# Nanobody substitutions at a helix-and-loop site on yeast YDL144C

A lone tryptophan stands out among the many charged residues of a helix-and-loop site on YDL144C, an uncharacterized Saccharomyces cerevisiae protein targeted here by a 121-residue nanobody. All structures and binding effects described are predicted by computation, and none is measured experimentally.

Target sequence: MSRILVIGAGGVGVITALSLWLKKESDVSLVVRSDYDRVLKHGYTIESCDYGRLEGWRPHHIYSSVEDAASAADNQGYNYIVVTTKNIIDGPVNSRVSNIIRPVLEKNKELHGPQLTTHILLVQNGIDIEKEIWAEFPREQYRYTVLSGIQLIGSTKIGSGHISQVGQDHLSCGAFDPQDAAAIQAANDFVRMYSNEGQNFVEFDPRVRYSRWKKLLYNAAINTSTALVGLDVPRCLEFGVNKKSTEIEVFHPAMREIIAIAASEGIIIEEEFITMFTEITRKKVFKPSMCVDCEKGQLMELEVILGNPIRIAKRNGVATPTLSILYNLLVLVQAKLKERKGLLKFDEKTATLVDE

Starting nanobody: EVQLVESGGGLVKPGGSLRLSCAASGFTFSSYAAAWFRQAPGKEREFVSAISSGGRTVYADSVKGRFTISRDNAKNSLYLQMNSLRAEDTAVYYCAAKYPYTYNWGQYDYWGQGTLVTVSS

Modelled complex:
């Protein structure tokens, strides 16, 4: 029976833990930070289009921190670490994925040495998100694989210990390194452990890098634009000049730039997806996740969605006029959010940032 | 031994045309994505165009409408038809190939030695 630690107790993380728990093939632990006491005492209330209504639900184990999960007296080592947190690489140091997972990797190594391979599943947006893991955990010192989870789900924390899921759970899981046989096996095993036939949709993804670049068309053009202006997709499209300028002058050019950047990395994405992603939410009065994060006063996944592709473009000589404008304006929005959180201070008397 | 060998470079006047070729050997070219990059003197290498194994094409904005990438898998060859050439197209042009399912630290797996294109009066 696989021992699984899910890190992140937002809408995605809780539904991930629930799906694994329902399958009854895994020992499921969940890191629950701000809601820990509430969930310990009362459990979760979950309203799921896939799994129905549950009250008082908990996975097999809950912890208030990753450090507590790693140091638990009954911890026998985790086979999987599933990271569902937002990846805010320009945020606080403790929000870095490598720092989040380090206590578990160190404990697994202490308990089992080379006998336990740790499977790190990143259920996060963006591209190049695995590079930090490779850089911080040399393979000669650590036994692990890195897996990609692309989850398309409408799941939101609507209150302390309350989760609402309104869109069917679609998960694509694969290996970042498609030549790593252990990673491929671990991804297939996770697909089996996560699948609840007739209740969700989960599949093995043999082309993780292609899939992430393809999804980036939506994230880099639409998530970013909606976050910048605070509008849902239908409003962005209808409010444009002649009801056309948003898609013609913003969405499509941004998506074409992503396609060129991906091609400069050897990944060819079909131009037909520009139309597909423009239309997929045209009639859905929802705000994409980055827009929602911004409205909640939470930091955005700005660097993995826009910063990383722009850095690749600079390296490869690809022009990004549309993405660069979006990025630089969103850097200002991100700074505003950081200021509200006390992570950035502006001295109004000198009109300068306060150095730390 | 894997090789990519470019040919067809030379001196051409502005507004002229030139066709570059890249001959591939030592691997199954038909399974690879292929691309052209260029590097002008004193500048960093820049992306020009790419083509998938199935024939889908992508162009940098600076060459779109003037350049056409194509491939002939039976001849293990990649081509770049360059029309309406400008002085800023002067560069060494490199052929590159990538197996799209291989994870590696570099973007493209194999590179040619380059062929010089000079656009001047």
């Amino acid at each position: 029976m696989s021992r699984i630690l899910v890190i992140g107790a937002g809408g995605v993380g809780v539904i991930t833990a629930l799906s694994l728990w329902l399958k009854k093939e895994s020992d499921v632990s969940l890191v629950v930070r701000s809601d820990y006491d509430r969930v310990l005492k009362h459990g979760y209330t979950i309203e799921s289009c896939d799994y129905g209504r549950l009250e008082g639900w908990r996975p097999h184990h809950i912890y208030s921190s990753v450090e507590d999960a790693a140091s638990a007296a009954d911890n026998q080592g985790y086979n999987y670490i599933v990271v569902t947190t937002k990846n805010i690489i320009d945020g606080p140091v403790n929000s870095r994925v490598s720092n989040i997972i380090r206590p578990v990797l160190e404990k697994n190594k202490e308990l089992h040495g080379p006998q336990l391979t740790t499977h790190i599943l990143l259920v996060q947006n963006g591209i190049d998100i695995e590079k930090e893991i490779w850089a911080e955990f040399p393979r000669e010192q650590y036994r692990y694989t890195v897996l990609s989870g692309i989850q398309l789900i409408g799941s939101t924390k609507i209150g302390s210990g309350h989760i609402s899921q309104v869109g069917q759970d679609h998960l694509s899981c694969g290996a970042f390194d498609p030549q790593d046989a252990a990673a491929i096996q671990a991804a297939n095993d996770f697909v089996r452990m996560y699948s609840n036939e007739g209740q969700n949709f989960v599949e093995f993804d043999p082309r993780v890098r292609y899939s992430r670049w393809k999804k980036l068309l939506y994230n880099a053009a639409i998530n970013t634009s909606t976050a910048l202006v605070g509008l849902d997709v239908p409003r962005c499209l209808e409010f444009g000049v002649n009801k056309k300028s948003t898609e013609i002058e913003v969405f499509h050019p941004a998506m074409r730039e992503i396609i060129a950047i991906a091609a400069s990395e050897g990944i060819i994405i079909e131009e037909e997806f520009i139309t597909m992603f423009t239309e997929i939410t045209r009639k859905k009065v929802f705000k994409p996740s980055m827009c929602v994060d911004c409205e909640k006063g939470q930091l955005m996944e700005l660097e993995v969605i826009l910063g990383n592709p722009i850095r690749i473009a600079k390296r490869n000589g690809v022009a990004t006029p549309t993405l660069s404008i979006l990025y630089n304006l969103l850097v200002l929005v991100q700074a505003k959010l950081k200021e509200r959180k006390g992570l950035l201070k502006f001295d109004e008397k000198t009109a300068t940032l306060v150095d730390e | 031994e894997v090789q990519l060998v470019e040919s067809g470079g030379g001196l051409v006047k502005p507004g002229g045309s030139l066709r570059l070729s890249c001959a591939a050997s030592g691997f199954t070219f038909s399974s690879y994505a292929a691309a052209w990059f260029r590097q002008a003197p004193g500048k960093e290498r820049e992306f020009v165009s790419a083509i998938s194994s199935g024939g889908r094409t992508v162009y940098a904005d600076s060459v779109k409408g003037r350049f056409t990438i194509s491939r002939d898998n039976a001849k293990n060859s990649l081509y770049l038809q360059m029309n309406s050439l400008r002085a800023e197209d002067t560069a060494v042009y490199y052929c590159a190939a990538k197996y799209p399912y291989t994870y590696n630290w570099g973007q493209y797996d194999y590179w040619g030695q380059g062929t010089l294109v000079t656009v001047s009066s």

Numbering is sequential along each chain and follows no antibody scheme. Every substitution is in the binder, and each round is compared with the parent sequence, meaning the best design so far.

## CDR3 and its surroundings

Round 1 tests Y101K/N104D, and in silico the variant's affinity is on par with the parent sequence. Binder Y101 lies against target R207, whereas K101 only grazes target P178. D104 gains a salt bridge and a backbone hydrogen bond to target R209, where asparagine has no stable partner, and binder Y103 picks up target W134. These gains may simply offset the lost aromatic packing. The pair is not kept.

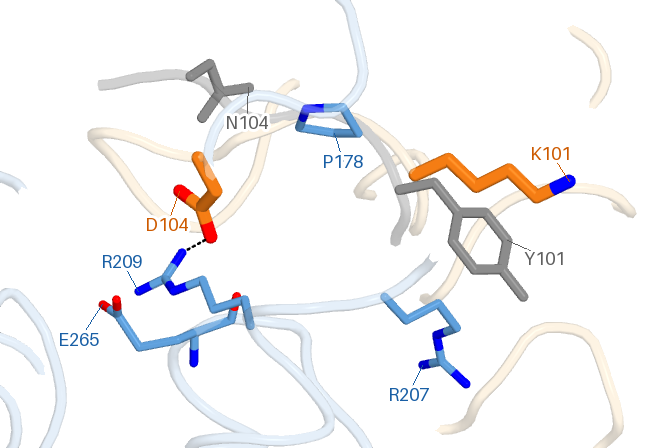
N104D and Y101K are shown with target P178, R207, R209 and E265, with old side chains in gray, new ones in orange and target residues in blue. These views use one predicted model apiece and draw its polar contacts as dashes; only those that persist from model to model count as bonds in the text.

Round 2 introduces Y101K/Q107E, and provided both are present, the binder's hold is predicted to tighten. K101 again gives up target R207, now brushing P178 and Q179, and binder Y103 again gains target W134. Binder position 107 shifts its faint contact from target R315 and N316 to E265. Such marginal contacts do not explain the gain. The variant becomes the parent sequence.

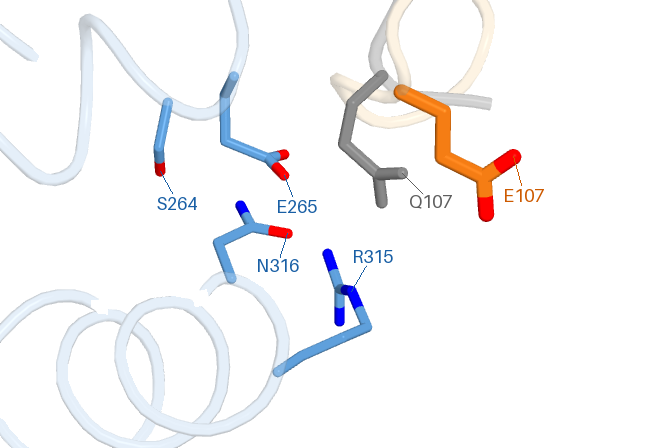
Q107E is shown with target S264, E265, R315 and N316.

Round 3 evaluates K101F/Y103N/W105Q/G106Y, which hurts predicted binding. The variant cannot be placed reliably on the target, so its contacts are unknown. In the parent sequence, Y103 hydrogen-bonds to target E130 and nestles against W134, F176, D177, P178 and R209, while the other three positions contribute little contact. Losing that ring is a plausible cause, although it is not tested separately. All four substitutions are dropped.

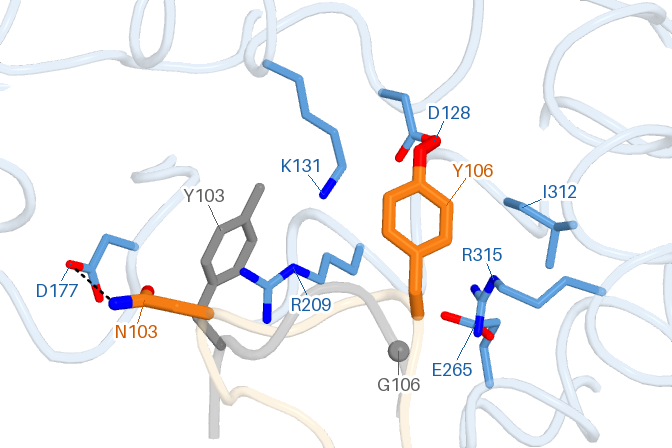
Y103N and G106Y are shown with target D128, K131, D177, R209, E265, I312 and R315.

Round 4 makes S31D/A35S/Y99T/N104K/E107Q, with which recognition of the target is expected to improve greatly. Binder positions 31, 35 and 99 have no lasting target contact before or after, and 107 still only skims target E265. New backbone hydrogen bonds link binder K104 to target R209 and binder G106 to target E265. CDR3 may therefore be better seated, but no single substitution can take the credit. All five carry forward.

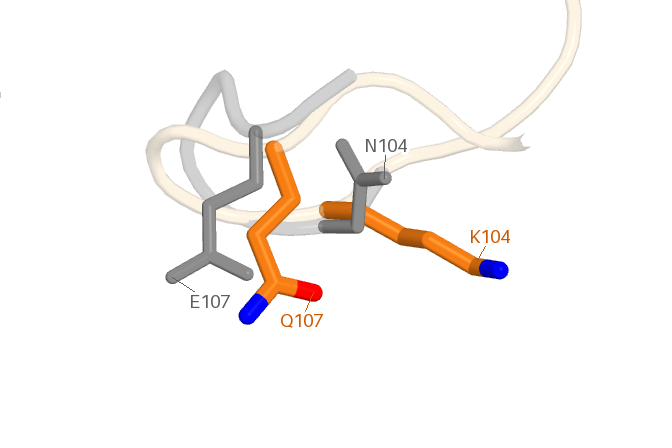
E107Q and N104K are shown, with no target residue near enough to draw.

## CDR3 and the helix end at target E265

Round 5 tests S35A/K104L/Y108W, and computed affinity declines relative to the parent sequence. L104 loses the backbone hydrogen bond to target R209, while binder position 35 stays out of contact. Binder Y108 bonds to the target backbone at A263 and G266; W108 bonds to and rests on S264 instead. Binder R56 gains a salt bridge to target E270. Leucine may suit the polar surroundings of position 104 poorly, but the effects cannot be separated. The set is discarded.

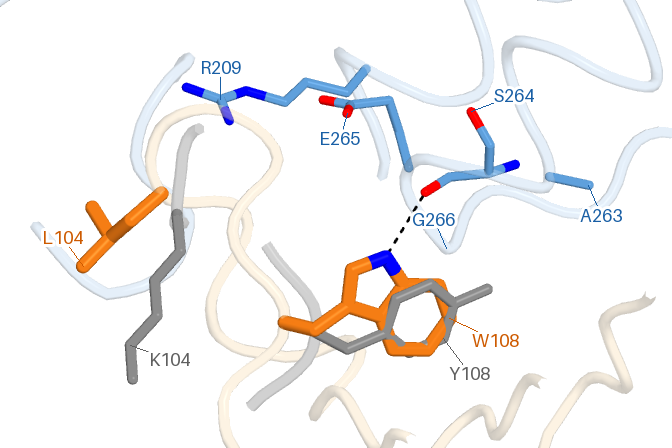
Y108W and K104L are shown with target R209 and A263 through G266.

Round 6 introduces G106H alone, and with it the modelled hold loosens. The glycine's backbone hydrogen bond to target E265 disappears, the histidine finds no stable partner, and binder W105 leaves target W134. New links from binder Q107 to target E265 and binder R56 to target E270 apparently fail to compensate. In this background the loop seems to accommodate histidine poorly, and glycine stays.

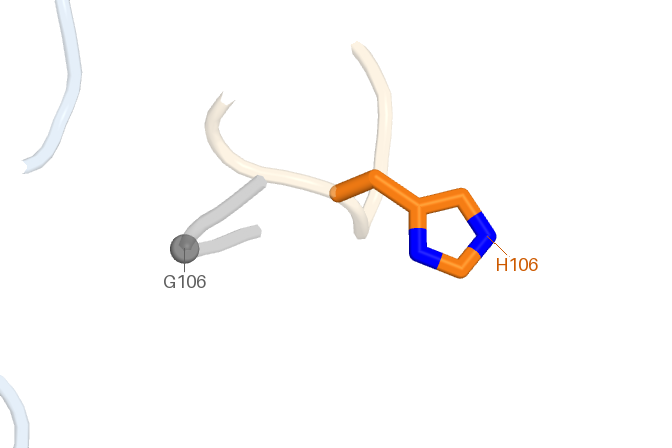
G106H is shown with the old binder overlaid on the new pose and no target residue near enough to draw.

## The surface around target G266 and I268

Round 7 evaluates R56F/Y108V, which neither helps nor hurts predicted binding. F56 still lies against target E270 but cannot form arginine's salt bridge to E272, and the short V108 loses the tyrosine's contacts. The nanobody shifts: its A33 meets target G266, its F37 meets target N316, and its K98 bonds to the backbone of target S264, while its Y103 and W105 lose some packing. The rearrangement may balance the losses. The parent sequence stands.

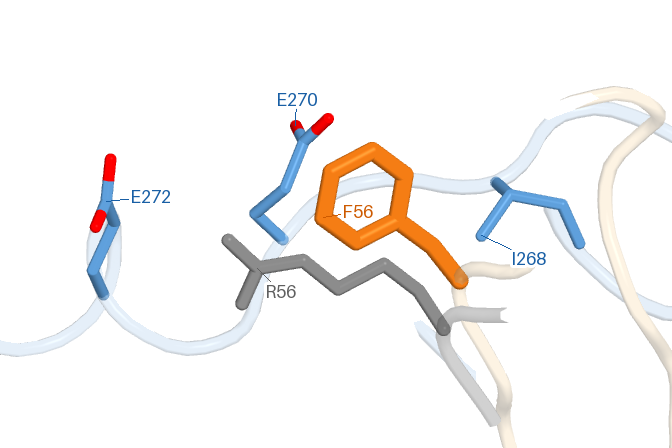
R56F is shown with target I268, E270 and E272.

Round 8 makes A33V/T99N/Y108W, with which predicted recognition improves markedly. Binder A33 scarcely reaches target G266, whereas the branched V33 fits against both G266 and the hydrophobic I268. W108 again bonds to the backbone of target S264 and covers S264 through G266, and binder position 99 remains out of contact. Binder K98 loses its packing on target G266, and binder G106 its bond to target E265. Better nonpolar packing by valine is a plausible contributor, since W108 also appears in the unfavorable round 5. All three substitutions are kept.

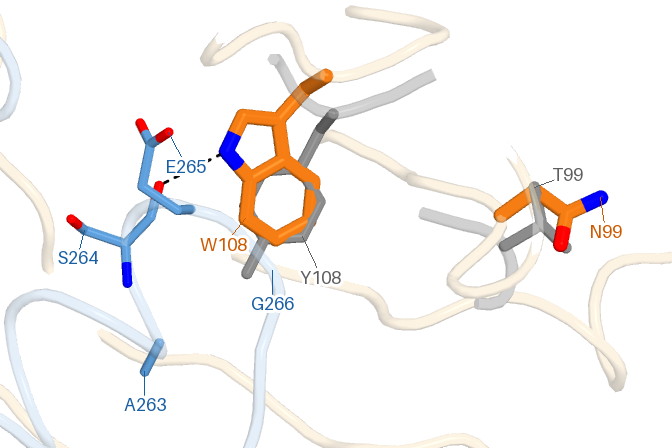
Y108W and T99N are shown with target A263 through G266.

## CDR3 and the neighboring CDR1 and CDR2 positions

Round 9 retests G106H in the new background, and affinity in silico matches that of the parent sequence. Where glycine only grazes target E265, histidine now hydrogen-bonds to target D128, E265 and R315 and lies against I312. Binder R56, K98 and W105 gain polar contacts, while binder T102 loses target Q179. The cost of stripping water from these polar groups may cancel the benefit of pairing them. The substitution is not adopted.

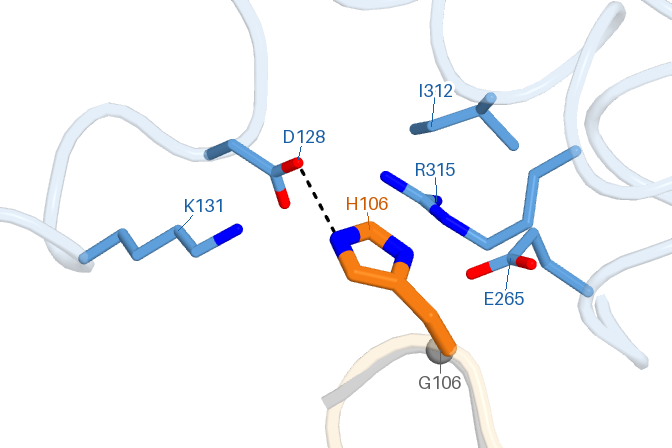
G106H is shown with target D128, K131, E265, I312 and R315.

Round 10 introduces A50K/T102H, and with both present the hold is predicted to loosen sharply. In the parent sequence, A50 sits just within reach of target A263 and I268, and T102 rests on target Q179. No dependable binding geometry emerges for the variant. A long, charged lysine probably fits poorly beside that nonpolar patch, although the histidine may also contribute. Both are rejected.

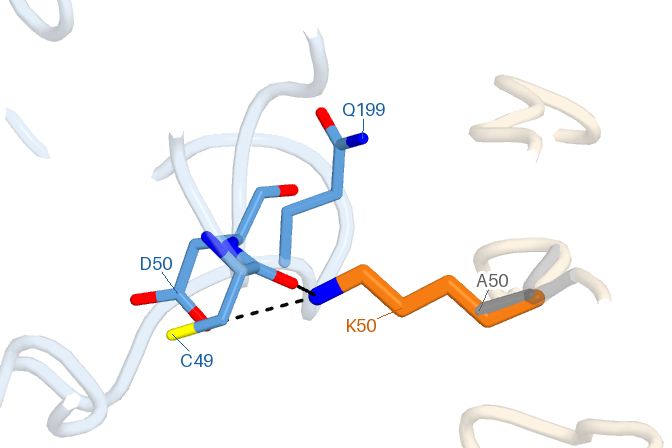
A50K is shown with target C49, D50 and Q199, with the old binder overlaid on the new pose.

Round 11 evaluates V33A/S35A/D61E, which hurts computed binding. Returning to alanine at binder position 33 removes the packing against target I268 and leaves only a glancing contact with G266. Binder positions 35 and 61 engage the target in neither form. Binder G106 regains its bond to target E265, but binder W105 loses target E130. The result supports a role for valine without isolating it, and the parent sequence is retained.

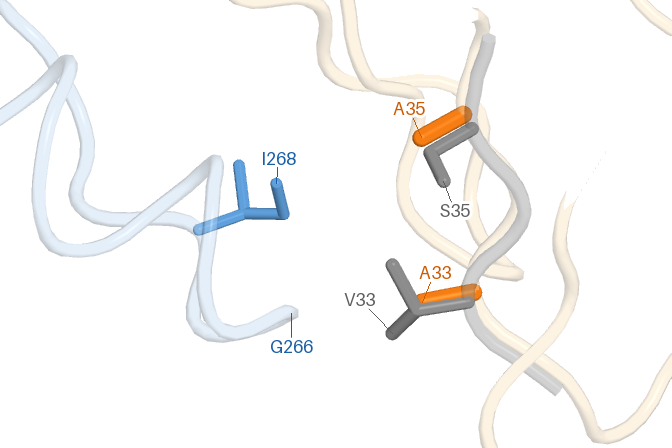
V33A and S35A are shown with target G266 and I268.

Round 12 makes A34M/S35A, with which recognition is expected to continue essentially unaltered. Neither binder position has a persistent target contact before or after. This suggests that S35A is not the main cause of the declines in rounds 5 and 11. Neither substitution carries forward.

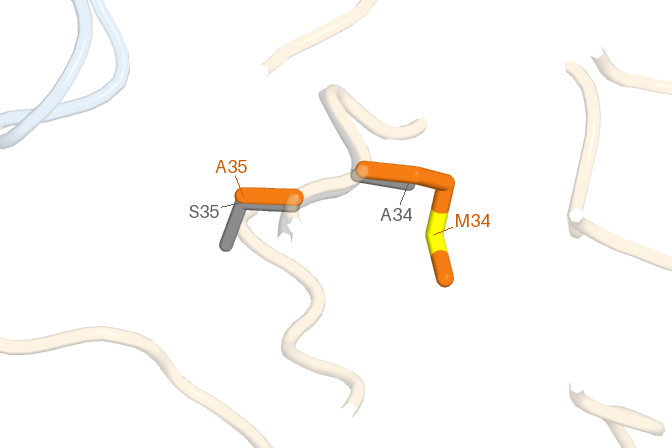
A34M and S35A are shown, with no target residue near enough to draw.

## CDR3 between target D128 and R315

Round 13 tests A60V/K104R/G106H, and modelled affinity is level with the parent sequence. H106 again bonds to target D128, E265 and R315, while binder position 60 remains out of contact. R104 keeps the positive charge but loses the backbone hydrogen bond to target R209. Binder R56 and K98 gain polar contacts as F37 and T102 lose packing, so gains and losses may cancel. The set is not kept.

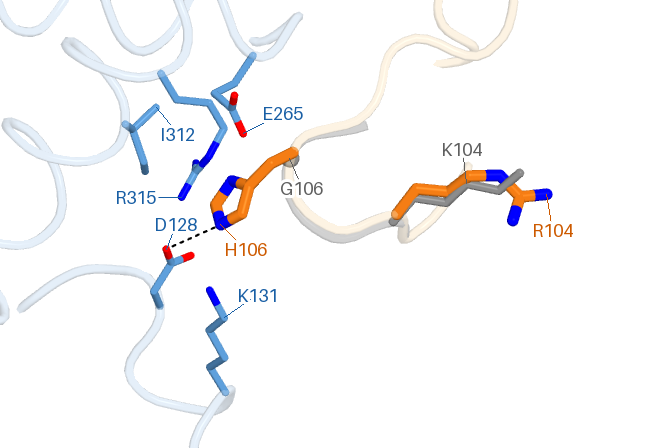
G106H and K104R are shown with target D128, K131, E265, I312 and R315.

Round 14 introduces W105F/G106H, and provided both are present, the predicted hold tightens slightly. F105 covers the same target residues as tryptophan: D128, E130, K131 and W134. H106 bonds to target K131 as well as D128, E265 and R315. Because G106H alone is neutral on this same parent sequence, the smaller neighboring ring may let the histidine settle more favorably. Both substitutions are kept.

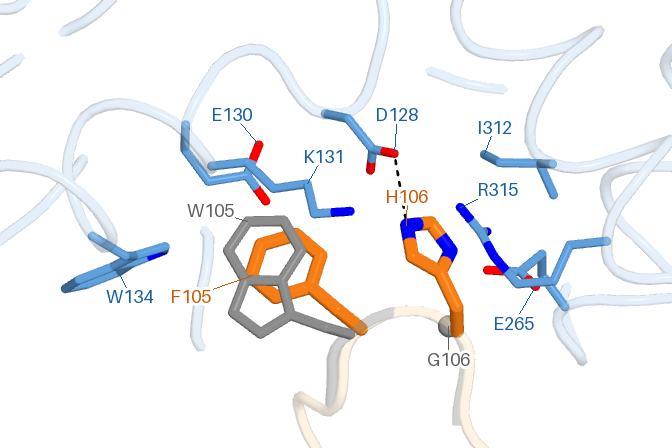
W105F and G106H are shown with target D128, E130, K131, W134, E265, I312 and R315.

## The whole interface

The round 14 variant is the best design overall, with a confidently modelled interface and predicted binding far better than at the start. It carries S31D/A33V/A35S/Y99N/Y101K/N104K/W105F/G106H/Y108W.

Final nanobody: EVQLVESGGGLVKPGGSLRLSCAASGFTFSDYVASWFRQAPGKEREFVSAISSGGRTVYADSVKGRFTISRDNAKNSLYLQMNSLRAEDTAVYYCAAKNPKTYKFHQWDYWGQGTLVTVSS

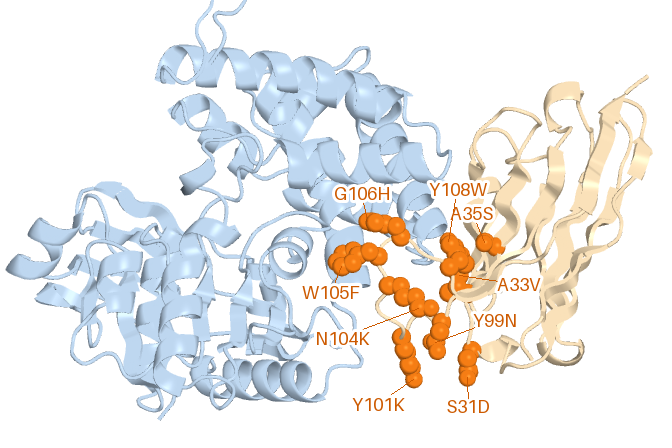
The final complex is shown with the target in pale blue, the binder in pale orange and side chains that differ from the start as orange spheres.

The predictions favor a binder with an aromatic CDR3. Its Y103 supplies both a ring and a hydroxyl to the surface around target E130 and W134, with F105 alongside. At binder position 108, tryptophan or tyrosine can cover the target's helix end and bond to its backbone, although valine is tolerated in a shifted pose. Histidine at 106 depends on context and accompanies a gain only with F105. Lysine at 104 belongs to a favored combination, but its hydrogen bond uses the backbone, so a need for positive charge is not established.

Beside target A263 and I268, the predictions favor compact nonpolar side chains such as binder V33 and A50. Binder F37, F47 and V58 add packing, and R56 and K64 pair with target E272 and E271, though none of these five is tested alone. The changes to avoid, each inferred from a combined substitution, are removing the ring at 103, shrinking V33, placing leucine at 104 and putting a long charged residue at 50.